Substitutions in a minibinder against a bacterial thioredoxin-like protein

The target is a bacterial protein with a thioredoxin-like fold. Its binding site is largely made of loops, flanked by helices, and mixes aromatic side chains with charged ones.

Target sequence: MQPWLHHGFLNLSEDLSEAHAQGKRLMIIWEQRGCPYCKRLHDVNLRLPRVVDTIKNDFMVVQLNLWGDREVTDFDGEVLKEKDLANKWRVMFTPTLQFFPSTLKEMNGQAGGEGEVVRIPGYFKPFHFYFLLRYAATKGYEAEPSFQRWLSGVGNKLDALGVEYDLYADELPENLPPDL

Starting binder, a helical design of 73 residues: NFTKYLYEEFDKQLKEQIREYLKKKNLKGKKDLHEELDEFIKLLKEEIKKADPEDKAFYQRMKSIYEEIKSEI

A model of the two together, with the target as the first chain:
Amino acid sequence: MQPWLHHGFLNLSEDLSEAHAQGKRLMIIWEQRGCPYCKRLHDVNLRLPRVVDTIKNDFMVVQLNLWGDREVTDFDGEVLKEKDLANKWRVMFTPTLQFFPSTLKEMNGQAGGEGEVVRIPGYFKPFHFYFLLRYAATKGYEAEPSFQRWLSGVGNKLDALGVEYDLYADELPENLPPDL
Amino acid sequence: NFTKYLYEEFDKQLKEQIREYLKKKNLKGKKDLHEELDEFIKLLKEEIKKADPEDKAFYQRMKSIYEEIKSEI
């Protein structure tokens, strides 16, 4: 009687539309059982207030299992188990984060591996991870399709403001400007 | 600067994760392991062709890591 109730989280076109209706972007996190880098993500990056606030404010999060058996409907309409969807999208690492355009129109009927706008393929220390989230959230990829050039621009702004940062630290600078 | 960070910190993770992935995929022979790695090498070649110059080095480094692991098998 209620088979459609299960489509709300695992029909990705519907999930993207729901995120958009809430003023948010769809984000997928790929994880797996016993994933040491997933644990590091949760124990370090996801304890940082700037990171958590960015995720809460800007994203609706769908968690998928790299080896999972749940059925997922891709943006092109294909229904696959999680593990087969991971193969289709060439997801090998956990954690992997994927970010999509704001609207289904922008997806243009493409599968998620083709229509994604940003991918974070593995664990990155807080500085890179935070600014990858900002790159996705602010749509920085529209004006600057090179994350490395975009991040160099961020670095120049921080240098000009006298904000010191450590690319290897497990924390973000306390004086990081709020709108970066 | 930022590219140097990626090489120094990410290479170890990438090698560890590729090896764990191949183990969990339960591939049984050298040929099957090579074919799996070749799929990702092909995708990285396509990413290198598409990438802006500043991003090419990242994909080229990833590709070299897959190739290194393939050569060890």

All structures and binding changes here are computed predictions, and none has been confirmed by measurement. Each mutant is compared with the reference, the best design up to that point.

We begin with Glu54→Gln in the binder's third helix, where the glutamate forms a salt bridge with the target's Arg149. The predicted call is that binding is down. Glutamine still rests against the arginine but has no charge to pair with it, which probably explains the drop.

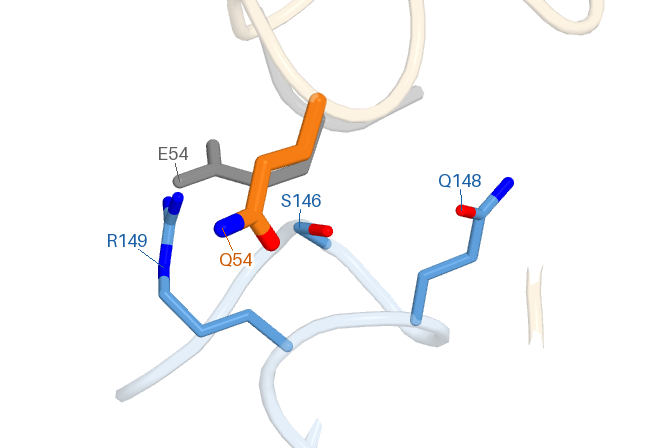
Glu54→Gln near the target's Ser146, Gln148 and Arg149, with the old side chain in gray, the new one in orange and target residues in blue. Dashes in these pictures mark polar contacts in a single prediction; the description keeps to bonds found in a majority of the models.

Gln17→Asn shortens a first-helix residue that touches the target's Tyr37 and Phe93 and hydrogen bonds to the backbone of Thr94. For this variant, predicted affinity declines sharply. No reliable bound arrangement emerges, so there are no new contacts to interpret.

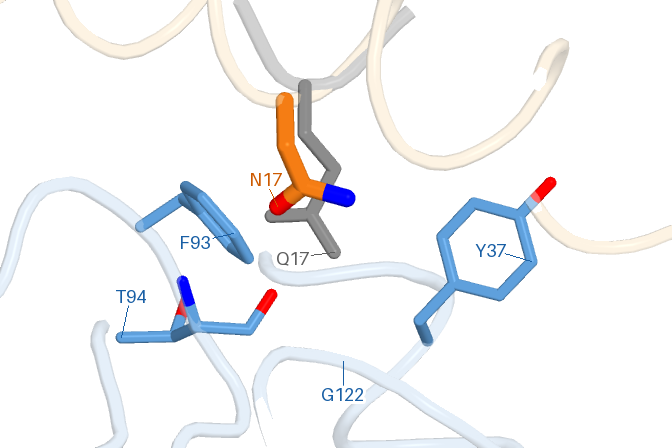
Gln17→Asn with the target's Tyr37, Phe93, Thr94 and Gly122.

Asp52→Lys reverses a charge in a binder loop. The aspartate lies near the target's Glu144, touches Ser146 and forms a salt bridge with Arg149. In the model, the substitution appears to compromise binding severely, and the binder's placement becomes uncertain. Pairing with Arg149 likely matters more than relieving any repulsion from Glu144.

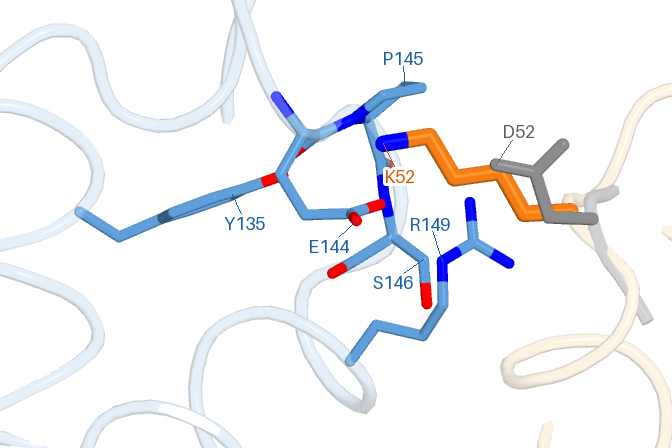
Asp52→Lys overlaid on the reference pose, near the target's Glu144, Ser146 and Arg149.

Tyr5→Trp/Glu9→Gln alters the first helix. Tyr5 sits against the target's Lys125, His128, Leu167 and Tyr168 and hydrogen bonds to the Lys125 backbone, while Glu9 touches Tyr168. The predicted effect on binding is detrimental. Tryptophan gives up Leu167 and the hydrogen bond, and Gln9 makes no lasting contact. The missing tyrosine hydroxyl may matter, but either substitution could be responsible.

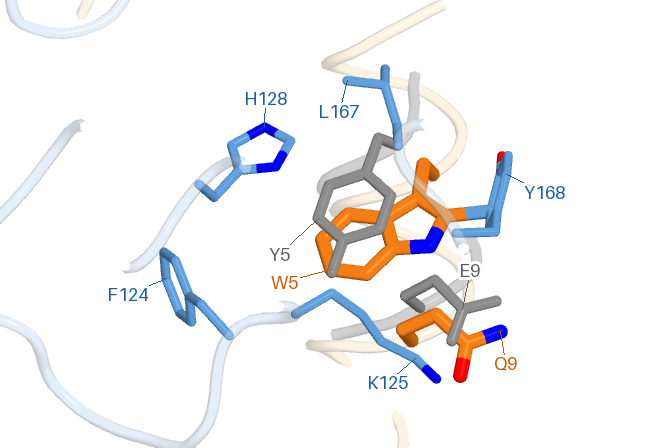
Tyr5→Trp/Glu9→Gln with the target's Lys125, His128, Leu167 and Tyr168.

Tyr5→Val/Asp52→Lys replaces both that tyrosine and the aspartate paired with Arg149. Carrying these, the binder is expected to attach less firmly. Valine loses Lys125, lysine finds no stable partner, and the binder shifts, pulling its Ile18 off the target's Met92 and Phe93. The contacts do not explain why this costs less than Asp52→Lys alone.

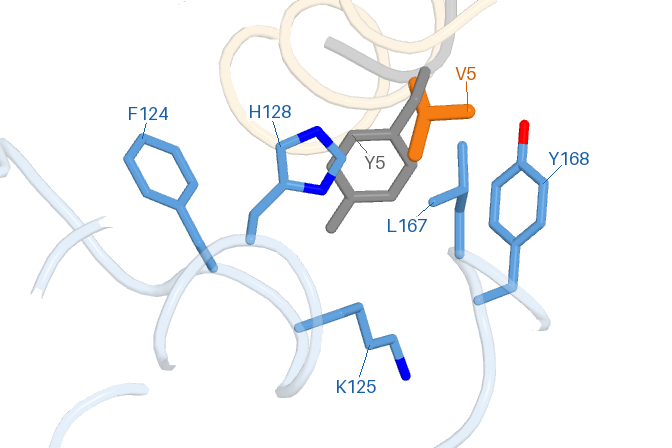
Tyr5→Val with the target's Lys125, His128, Leu167 and Tyr168.

Leu14→Ala/Tyr66→Phe involves the first and third helices. Both original residues touch the target's Phe93, and Tyr66 also meets Met92. Where these substitutions are made, predicted affinity climbs steeply, and the mutant becomes the reference. Alanine only grazes Phe93, Phe66 keeps both partners, and the binder's Phe10 moves onto Phe93. Removing bulk and a polar hydroxyl may let this hydrophobic patch fit better, though the individual contributions are unresolved.

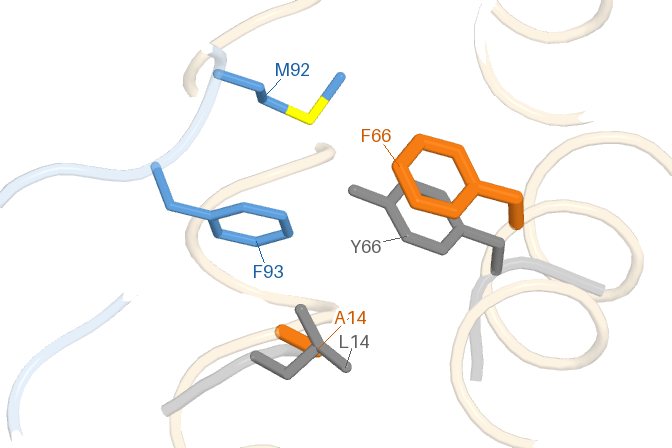
Leu14→Ala/Tyr66→Phe with the target's Met92 and Phe93.

Gln13→Lys/Leu43→Lys adds positive charge to the first and second helices. Gln13 touches the target's Tyr37, Gly122 and Tyr123 and hydrogen bonds to the Tyr123 backbone, and Leu43 leans on Arg90. The computed call is that binding is down. Lys13 retains only Tyr37, while Lys43 stays on Arg90 and comes close to the target's Arg119. Both the lost hydrogen bond and charge repulsion are plausible causes.

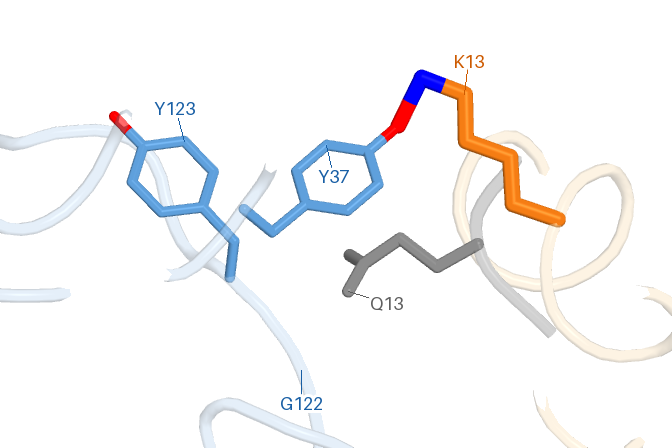
Gln13→Lys with the target's Tyr37, Gly122 and Tyr123.

Gln17→Asn comes up again on the updated reference, where the glutamine touches the target's Phe93 and bonds to the Thr94 backbone. For this variant, modelled affinity declines. Asparagine keeps both interactions, but the binder's Glu9 loses contact with the target's Phe124. Perhaps the shorter side chain reaches its partners only by disturbing the fit elsewhere.

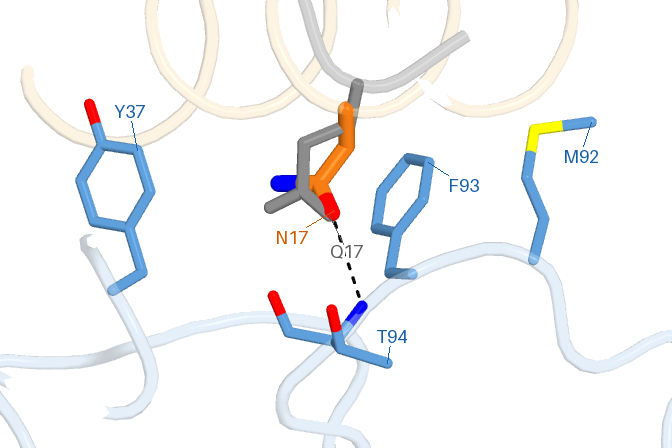
Gln17→Asn with the target's Tyr37, Met92, Phe93 and Thr94.

In Tyr21→Phe/Glu36→Lys, the first-helix tyrosine lies against the target's Trp67 and Met92, and the second-helix glutamate just brushes Asn87. By prediction, the pair appears to compromise binding badly. Phenylalanine keeps the tyrosine's partners, Lys36 has no steady contact, and the salt bridge from the binder's Glu39 to the target's Arg90 disappears. The added positive charge may unsettle that bridge, although the lost hydroxyl could also contribute.

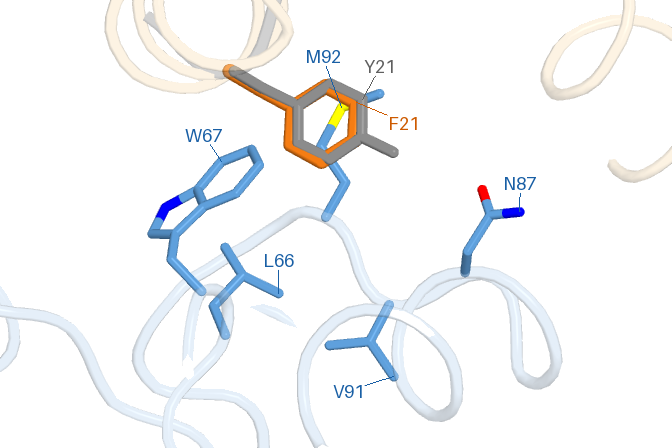
Tyr21→Phe with the target's Trp67, Asn87 and Met92.

Phe2→Ile sits at the start of the first helix, where the ring touches the target's Phe127, Leu151, Ser152, Gly155, Tyr165 and Leu167. The predicted effect on binding is favorable, and Ile2 joins the reference. Isoleucine retains only Leu151, Ser152 and Leu167. A compact aliphatic group may sit more comfortably here, even though it touches less of the target.

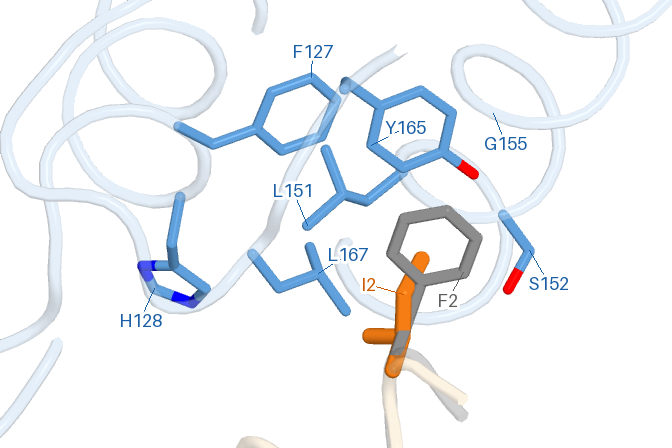
Phe2→Ile with the target's Phe127, Leu151, Ser152, Tyr165 and Leu167.

Ile2→Phe/Phe66→Tyr restores two starting residues, replacing the isoleucine beside the target's Leu151 and Leu167 and the phenylalanine on Met92 and Phe93. Carrying both, the binder is predicted to attach much less firmly. Phe2 regains its broad footprint, while Tyr66 loses Phe93. The drop exceeds the step seen for position 2 alone, suggesting that a hydroxyl at 66 suits this nonpolar patch poorly.

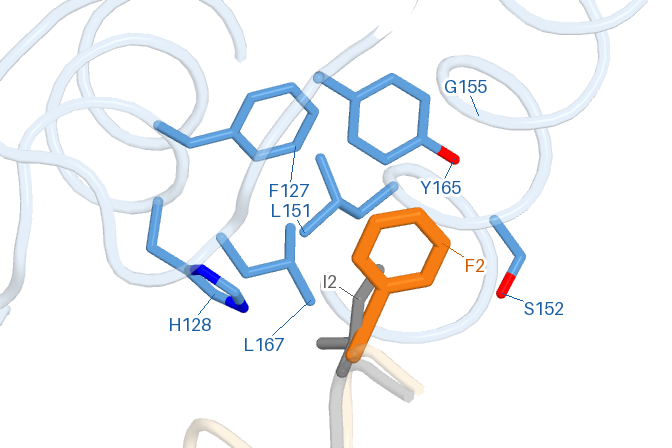
Ile2→Phe with the target's Phe127, Leu151, Ser152, Tyr165 and Leu167.

Thr3→Ser removes a methyl group from a first-helix residue that scarcely reaches the target's Gln148. With this substitution, computed affinity slips. Serine gains a hydrogen bond to Gln148, so the contacts do not account for the loss.

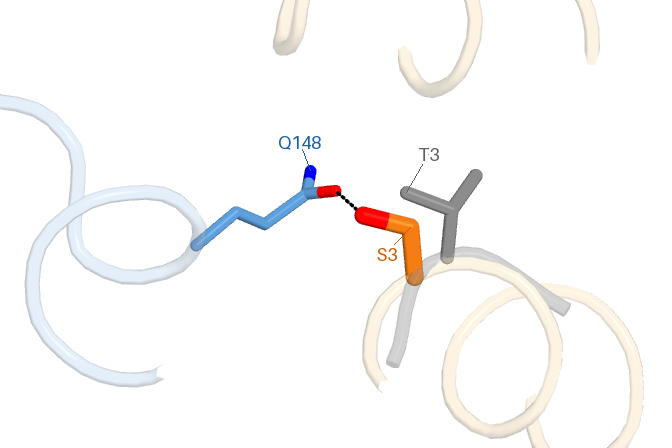
Thr3→Ser beside the target's Gln148.

Leu6→Met/Leu43→Ile exchanges hydrophobic residues. The binder's Leu6 nestles against the target's Phe124, His128 and Gln148, and its Leu43 against Arg90. The predicted call is that binding is about flat, and the reference stands. Both replacements keep the same partners, so these positions seem to tolerate nonpolar side chains of similar size.

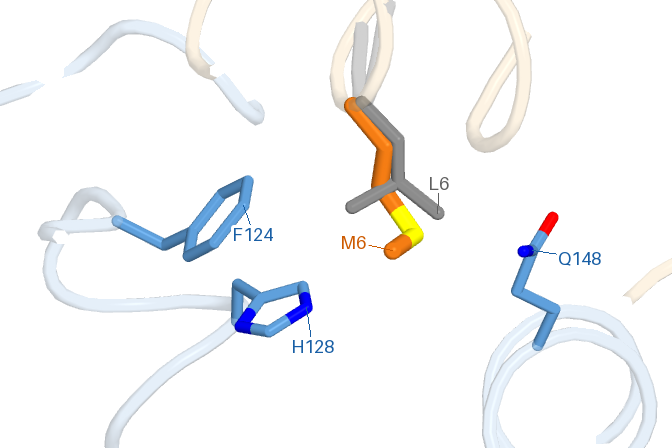
Leu6→Met with the target's Phe124, His128 and Gln148.

Gln17→Asn/Glu54→Gln changes the binder's links to the target's Phe93 and Thr94 and its Glu54 salt bridge with Arg149. For this variant, predicted affinity declines sharply. Asn17 keeps its partners and Gln54 hydrogen bonds to Arg149, but the binder's Tyr5 and Glu9 lose the target's Phe124. Each substitution was unfavorable alone, and their costs probably accumulate.

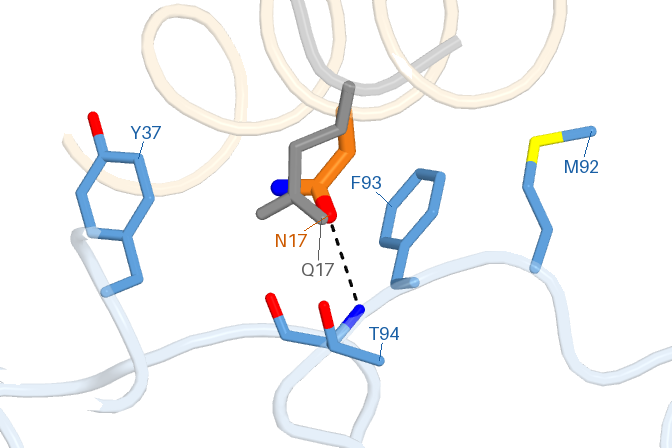
Gln17→Asn with the target's Tyr37, Met92, Phe93 and Thr94.

Ile2→Phe/Asp55→Leu replaces the isoleucine on the target's Leu151, Ser152 and Leu167 and a third-helix aspartate that hydrogen bonds to Ser146. In the model, this appears to compromise binding heavily. Phe2 again extends to Phe127 and Tyr165, while Leu55 holds no contact. Losing the Ser146 bond likely adds to the known cost of the ring at position 2.

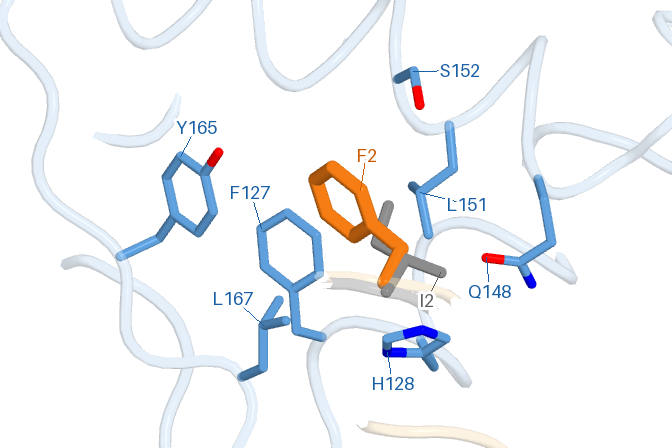
Ile2→Phe with the target's Phe127, Leu151, Ser152, Tyr165 and Leu167.

Tyr21→Gln/Asp52→Lys removes the ring on the target's Trp67 and Met92 along with the aspartate paired with Arg149. The predicted effect on binding is strongly detrimental. Gln21 trades its packing for a hydrogen bond to the Met92 backbone, and Lys52 again has no partner. The charge reversal was very costly alone, so the glutamine's share is unclear.

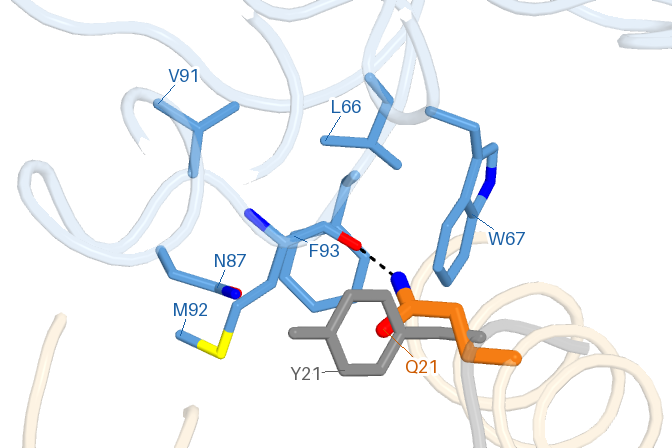
Tyr21→Gln with the target's Trp67, Met92 and Phe93.

The best design overall carries Phe2→Ile/Leu14→Ala/Tyr66→Phe. It is predicted to bind far better than the starting binder, with a confidently modelled interface.

Final sequence: NITKYLYEEFDKQAKEQIREYLKKKNLKGKKDLHEELDEFIKLLKEEIKKADPEDKAFYQRMKSIFEEIKSEI

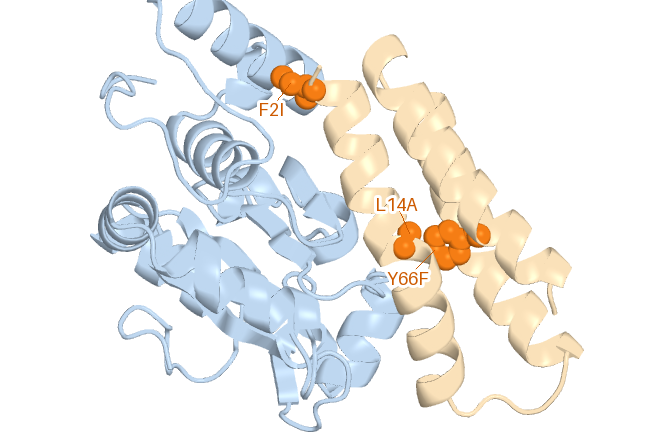
The final complex, with the target in pale blue, the binder in pale orange and side chains that differ from the start as orange spheres.

The predictions favor a binder that covers the target's Met92 and Phe93 with nonpolar groups, here Phe10, Ile18, Phe40 and Phe66, accompanied by a small alanine at 14. Near the target's Leu151 and Leu167, they prefer isoleucine to phenylalanine at binder position 2. Positions 6 and 43 accept similar hydrophobic replacements.

They also favor Gln17 reaching the target backbone and threonine over serine at 3. Tyr5 and Gln13, which bond to the backbone, and Tyr21 beside the target's Trp67 look worth keeping, though they were only changed in pairs. The target's Arg149 calls for acidic residues at binder positions 52 and 54, while Asp55 serves Ser146 and Glu39 pairs with Arg90. The main things to avoid are shortening Gln17, neutralizing Glu54 and bringing lysines near the target's arginines.